# Fitting a minibinder to the helices of BAG5

A phenylalanine, set among aliphatic and charged side chains, marks a helical surface of BAG family molecular chaperone regulator 5 (BAG5). Our starting design is a 67-residue, three-helix minibinder lying across it. All structures and binding outcomes here are computed predictions, and none has been measured.

Target: MGDLSFRPKAELQSLLTHLDQVDTAKNPCIREARRRAVVEVQAIITFLDLREALVCRQPGPAEHPSHRAVWMVLGSLSDLQAQVLGFDGKRADKSYMMLEELLTKQLLTLDAVDPQGDETTKMARKQAVKFAQNILNYLDMKTDEWEY

Starting binder: SSAEVMRLTDQLIDIHGQLIKQPDSVALYQQLIDVLKQLYAATDDPEVKSLAEQAIEKAIRVKKLVQ

Computed backbone of the complex, before any changes:
């Protein structure tokens, strides 16, 4: 009795999760449409926030080199998102490995961006990281291993 | 409908990509606003509605700034 708290709770939680997944499986088109919309609109918000900061030229350094670095990553991420949305292969495919590698390189590029104390750059970098991670998560979801 | 949401999302992806290349285009910001309003009307999902509303407000502000 005393040692069962780890296993029985985990197995019960798994069963409840599976029951929720059964209900969601009846509406896969709704879940997919929602997820694509959330990912894209979040990316648009990131773009708009960065664009507003560049146009307004926040007090202090008028043009930060780090804004340009984040901007270029946003352009690359937009192109990669389009490729991920069109991707219809599997995790073993060369094109999956290429997309994952390119997205990972963008995350590394963002990690290397030095905001130099600029709060707008810090926020934009964080939002761009979230955008890249959301694209990777969507790619991973599309290529769900247990379906293929 | 989920088909309409997916179609509008594809339009948003296209407009978004064009804006990165032409970030001073008033017309592209207006197209973005128009499609975001259609997305807001087309979805029943409260998270998508909240994000679309947020994006519309920001896009209107940026459109004014680049004019």
């Amino acid at each position: 009795m005393g040692d069962l708290s780890f296993r029985p709770k985990a197995e019960l939680q798994s069963l409840l999760t599976h029951l929720d997944q059964v209900d969601t499986a009846k509406n896969p088109c709704i879940r997919e449409a929602r997820r694509r919309a959330v990912v894209e609109v979040q990316a648009i918000i990131t773009f708009l926030d960065l664009r507003e900061a560049l146009v307004c030229r926040q007090p202090g350094p008028a043009e930060h080199p780090s804004h340009r670095a984040v901007w270029m990553v946003l352009g690359s991420l937009s192109d990669l998102q389009a490729q991920v949305l069109g991707f219809d292969g599997k995790r073993a495919d060369k094109s999956y490995m290429m997309l994952e590698e390119l997205l990972t390189k963008q995350l590394l590029t963002l990690d290397a961006v030095d905001p130099q104390g600029d709060e707008t750059t810090k926020m934009a970098r964080k939002q761009a990281v979230k955008f890249a991670q959301n694209i990777l998560n969507y790619l991973d979801m599309k290529t769900d291993e247990w379906e293929y | 409908s989920s088909a309409e949401v997916m179609r509008l999302t594809d339009q948003l992806i296209d407009i978004h990509g064009q804006l990165i290349k032409q970030p001073d285009s008033v017309a592209l910001y207006q197209q973005l606003i128009d499609v975001l309003k259609q997305l807001y009307a087309a979805t029943d999902d409260p998270e998508v509605k909240s994000l679309a509303e947020q994006a519309i407000e920001k896009a209107i502000r940026v459109k004014k700034l680049v004019q």

Every mutation is in the binder, and each trial is compared with the baseline, the best design so far.

## Trial 1

What does Thr9Leu/Ile20Tyr/Glu47Asp do? On helix 1, Thr9 touches the target's Arg36, Ala37 and Glu40, and Ile20 its Phe47. On helix 3, Glu47 meets target Val38.

Result: The combination is expected to help and becomes the baseline. Tyr20 extends past Phe47 to the target's Trp71, Leu74, Gly75 and Ser78. Asp47 forms a salt bridge with target Arg34, while Leu9 gives up Glu40. Broader packing and charge pairing may both contribute.

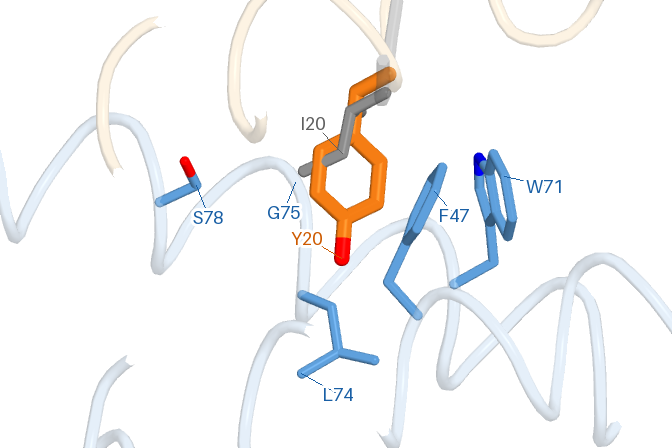
Ile20Tyr beside target Phe47, Trp71 and Leu74, with the old side chain gray, the new one orange and target residues blue. In every panel, a dashed line is a polar contact in that particular model; the text counts only contacts that most of the models share.

## Trial 2

Leu12, on helix 1, packs against target Ile44. How does Leu12Glu fare?

Result: It is expected to hurt badly, and no reliable bound arrangement emerges. Burying a carboxylate against hydrocarbon probably costs too much.

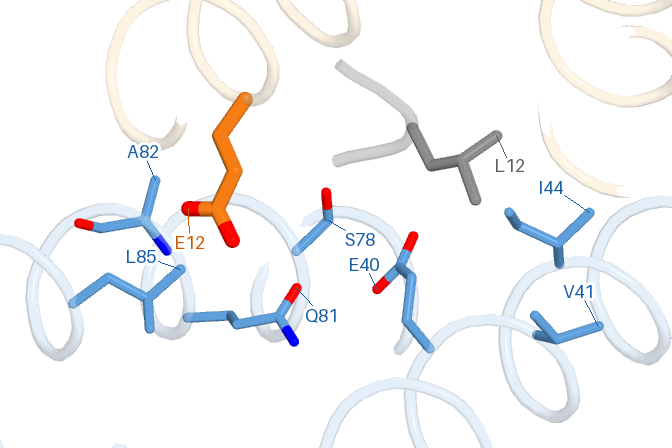
Leu12Glu, laid onto the baseline's pose, near target Val41, Ile44 and Leu85.

## Trial 3

What about Ile13Leu/Asp47Asn/Leu65Ala? Ile13 touches the target's Glu40 and Gln81, Asp47 pairs with its Arg34, and Leu65, ending helix 3, meets its Glu52 and Cys56.

Result: Little change is expected, so the baseline stays. Leu13 packs against the target's Gln81, Ala82 and Leu85, Asn47 has no lasting partner, and Ala65 only grazes target Val55. The lost contacts may be minor, or offset by Leu13.

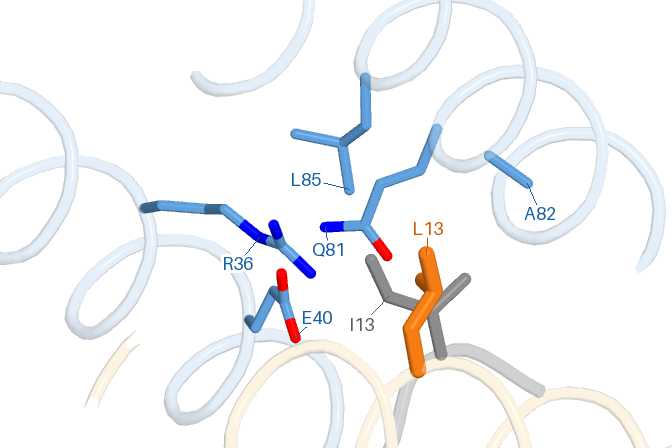
Ile13Leu near target Glu40, Gln81, Ala82 and Leu85.

## Trial 4

Asp24, in the first loop, forms a salt bridge with target Arg51. What follows from Asp24Glu?

Result: This is expected to hurt severely, leaving no dependable pose. The charge is unchanged, so the loop may need aspartate's shorter geometry, though no contacts are available to confirm that.

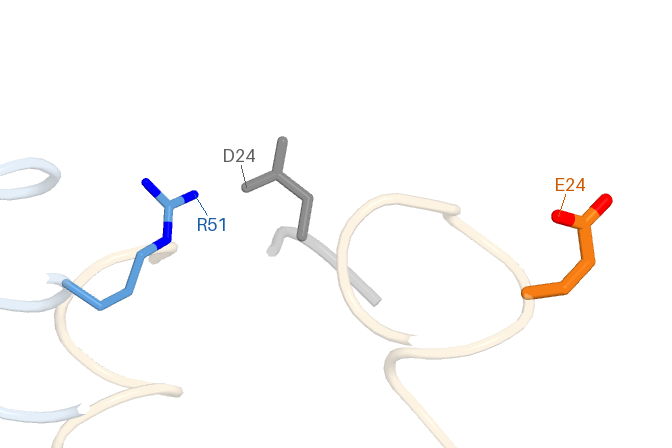
Asp24Glu, laid onto the baseline's pose, beside target Arg51.

## Trial 5

Met6, early in helix 1, rests on the target's Ala33 and Arg36. What does Met6Trp change?

Result: Predicted binding is about the same, and Met6 stays. The ring adds target Glu32, but binder Val5 loses target Ala33, perhaps an even trade.

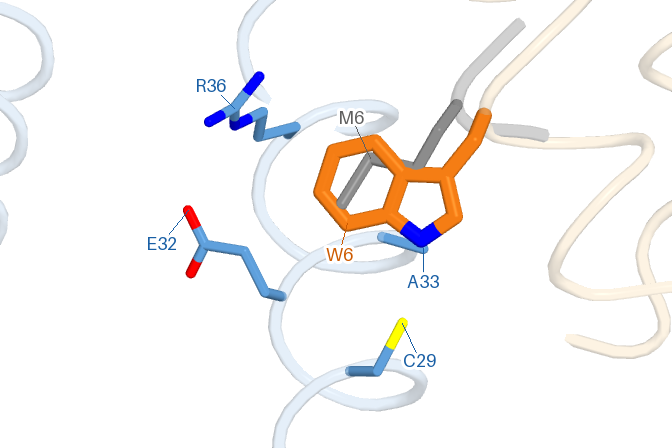
Met6Trp near target Glu32, Ala33 and Arg36.

## Trial 6

How does Leu9Thr/Tyr20Ile/Gln22Glu compare? Leu9 touches the target's Arg36 and Ala37, Tyr20 covers its patch around Phe47 and Trp71, and loop residue Gln22 has no regular partner.

Result: The set is expected to hurt and is dropped. Thr9 regains target Glu40, Ile20 reaches only Phe47, and Glu22 remains unengaged. Reduced coverage is a plausible cause, but the mutations cannot be separated.

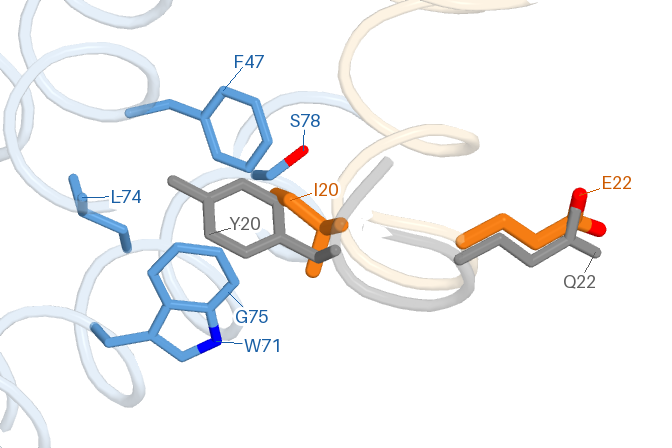
Tyr20Ile and Gln22Glu, with target Phe47, Trp71 and Leu74.

## Trial 7

His16, on helix 1, hydrogen-bonds to target Glu40 and packs against Ala43, Ile44 and Phe47. What happens with His16Trp?

Result: Tryptophan is expected to help and joins the baseline. It keeps that packing and adds the target's Leu74, Ser78 and Phe131. Filling this largely nonpolar space apparently outweighs losing the hydrogen bond.

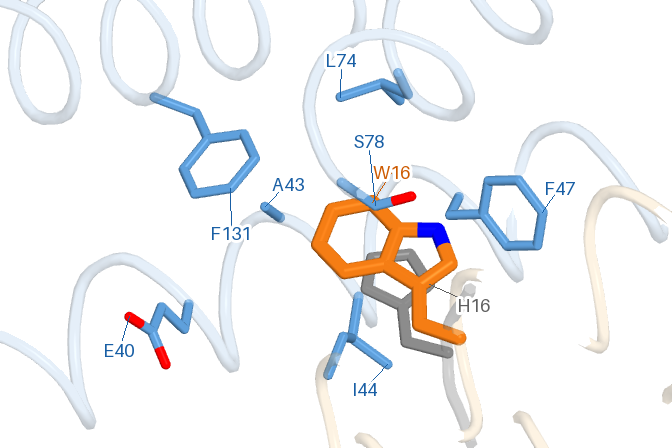
His16Trp among target Glu40, Ile44, Phe47, Leu74 and Phe131.

## Trial 8

What of Trp16His/Leu51Phe/Ala55Phe? Trp16 occupies the space just described. On helix 3, Leu51 meets the target's Val38, Val41, Gln42 and Ile45, and Ala55 also touches Ile45.

Result: Together they are expected to hurt greatly, with no trustworthy pose, and are discarded. Earlier designs docked with His16, so crowding by the phenylalanines is a reasonable but unproven suspect.

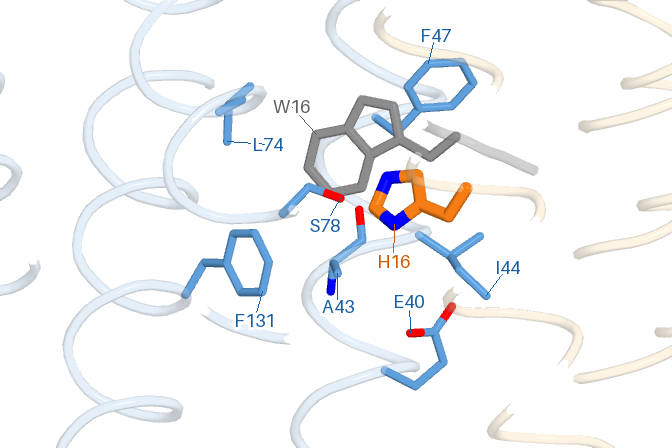
Trp16His near target Ile44, Phe47 and Phe131.

## Trial 9

Loop residue Pro23 touches the target's Arg51 and Trp71, and its backbone hydrogen-bonds to Arg51. Where does Pro23Ala lead?

Result: Alanine is expected to hurt, so proline stays. The contacts are unchanged and offer no explanation; proline's rigidity may help shape the loop.

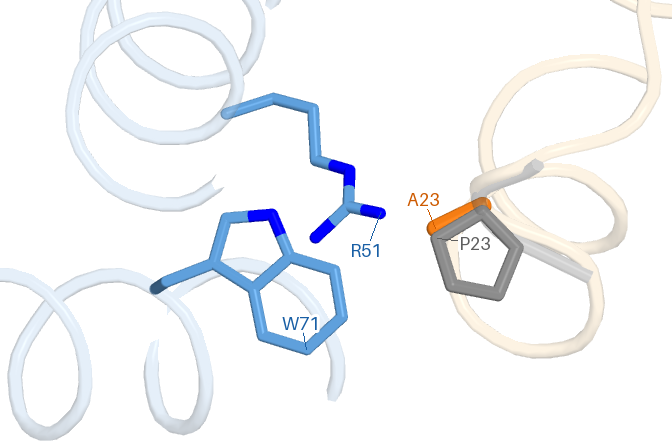
Pro23Ala beside target Arg51 and Trp71.

## Trial 10

What does Tyr20Phe/Asp45Gln/Val66Leu bring? Tyr20 now touches the target's Phe47, Trp71, Met72 and Gly75. Asp45, in the second loop, pairs with target Arg34, and Val66 skims target Arg51 and Val55.

Result: This variant is expected to hurt and is set aside. Phe20 exchanges Met72 for Leu74 and Ser78, Leu66 settles against Val55, and Gln45 touches Arg34 without a salt bridge. The missing charge or hydroxyl could be responsible.

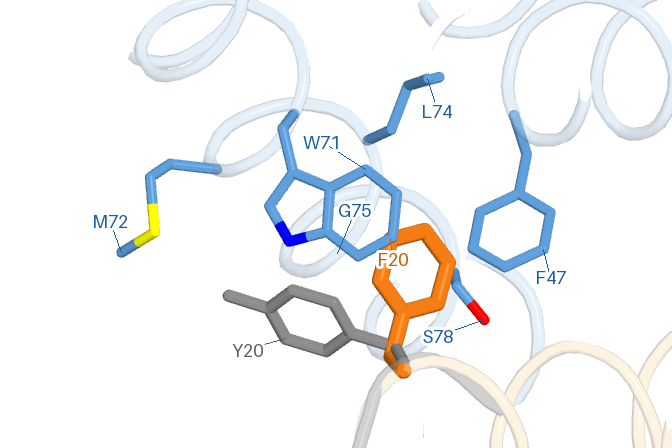
Tyr20Phe near target Phe47, Trp71, Met72 and Leu74.

## Trial 11

With Tyr20 spanning target Phe47, Trp71, Met72 and Gly75, what does Tyr20Ile do alone?

Result: It is expected to hurt substantially, and tyrosine remains. Ile20 keeps Phe47 and Gly75 but misses Trp71 and Met72. In this setting, a long, flat ring seems to fit better than a branched chain.

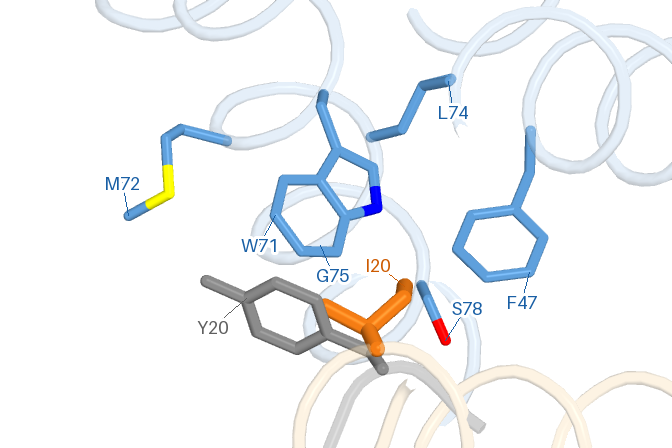
Tyr20Ile near target Phe47, Trp71, Met72 and Gly75.

## Trial 12

Ile13, on helix 1, lies against the target's Glu40, Gln81 and Ala82. How does Ile13Ser perform?

Result: Serine is expected to hurt a great deal and is rejected. It merely brushes Gln81. Since leucine was tolerated in Trial 3, nonpolar bulk probably matters more than exact shape.

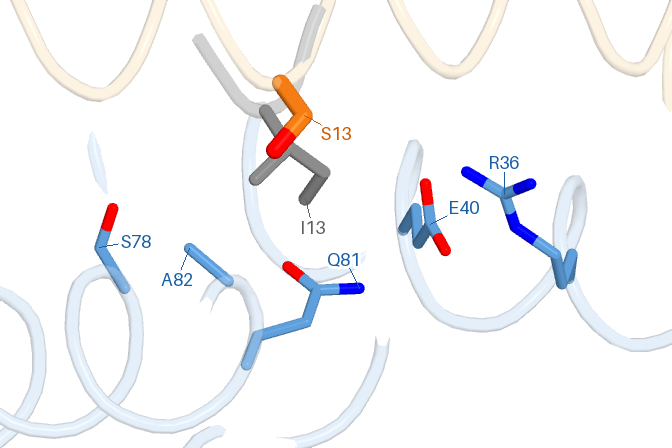
Ile13Ser near target Glu40, Gln81 and Ala82.

## Trial 13

What comes of Leu19Phe/Tyr20Glu/Arg61Lys? Leu19 grazes target Phe47, Tyr20 covers the Phe47–Trp71 patch, and Arg61, on helix 3, pairs with target Glu52.

Result: No appreciable change is expected, and the baseline holds. Glu20 has no stable contact, Phe19 packs against Phe47, and Lys61 keeps the salt bridge. Phe19 may compensate for the lost ring, so tyrosine is not indispensable in every setting.

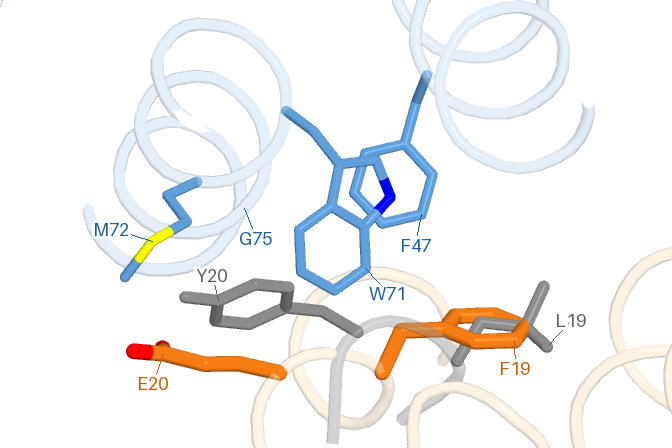
Tyr20Glu and Leu19Phe, with target Phe47, Trp71, Met72 and Gly75.

## Trial 14

Trp16 contacts the target's Ala43, Ile44, Phe47, Leu74, Ser78 and Phe131. What does Trp16Lys do there?

Result: Lysine is expected to hurt, so tryptophan is kept. Lys16 retains only Ala43 and Ile44. Like histidine, it probably fills too little of the space, and it brings a charge into nonpolar surroundings.

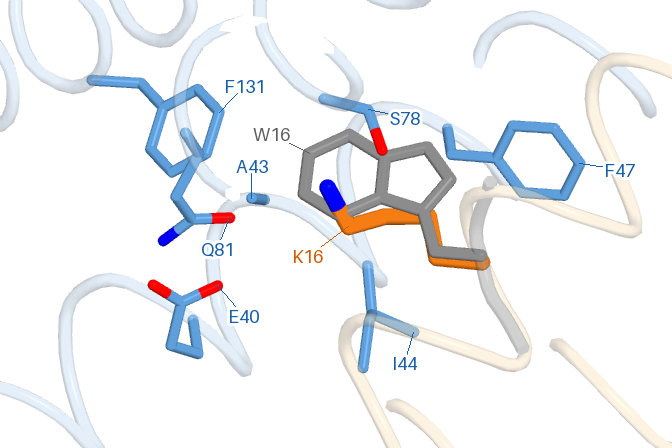
Trp16Lys near target Ala43, Ile44, Phe47 and Phe131.

## Trial 15

Lys58, on helix 3, lies along the target's Ile45 and Leu48 and forms a salt bridge with its Asp49. What about Lys58Arg?

Result: Arginine is expected to help and enters the baseline. Its partners are the same, so contacts alone do not explain the gain. Its broad guanidinium group may pair better with Asp49.

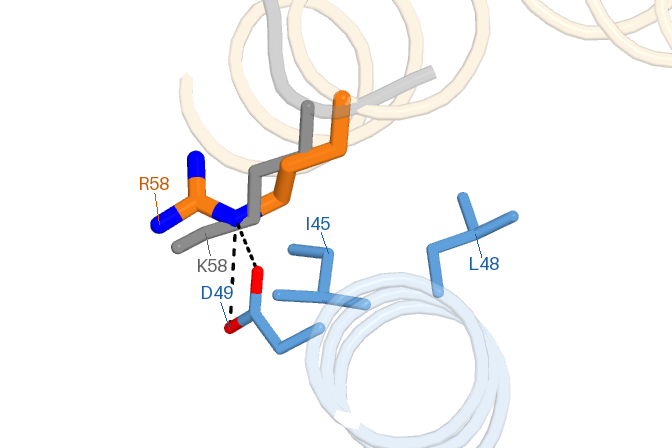
Lys58Arg beside target Ile45, Leu48 and Asp49.

## Trial 16

Val5, near the start of helix 1, touches target Ala33. What is the effect of Val5Lys?

Result: It is expected to make little difference, and valine stays. Lys5 finds no consistent partner, suggesting that this edge contact contributes little.

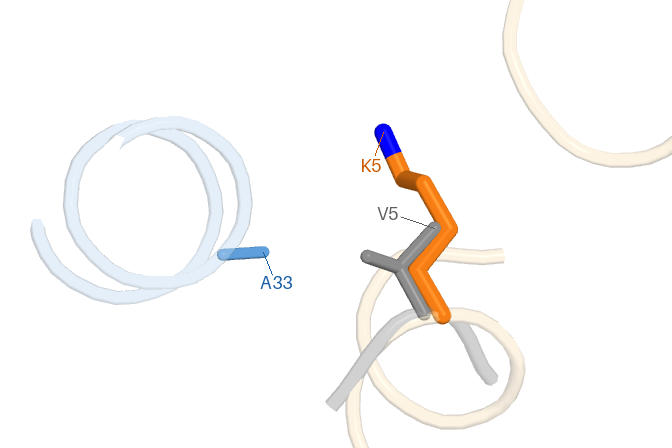
Val5Lys near target Ala33.

## What the target wants

The best design comes from Trial 15 and carries Thr9Leu/His16Trp/Ile20Tyr/Glu47Asp/Lys58Arg. It is predicted to bind far better than the start, with a confidently modelled interface.

Final binder: SSAEVMRLLDQLIDIWGQLYKQPDSVALYQQLIDVLKQLYAATDDPDVKSLAEQAIERAIRVKKLVQ

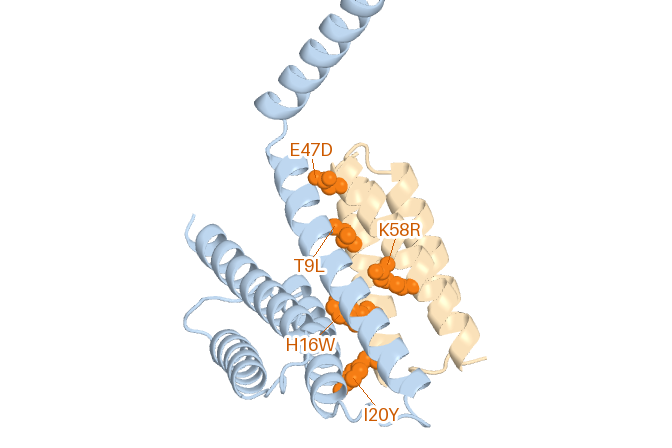
The final complex, with the target pale blue, the binder pale orange and side chains that differ from the start as orange spheres.

The predictions favor a nonpolar face on binder helix 1: leucine at 12 against target Ile44, a bulky aliphatic residue at 13, tryptophan at 16 between target Phe47 and Phe131, and tyrosine at 20 reaching target Trp71. Around it, they favor Pro23 and Asp24 beside target Arg51, and Arg58 facing target Asp49. Keeping Asp45 near target Arg34 has weaker support, while binder positions 5 and 6 appear tolerant.

They argue against charge at 12 or 16, serine at 13, isoleucine at 20, alanine at 23, glutamate at 24 and, less certainly, paired phenylalanines at 51 and 55.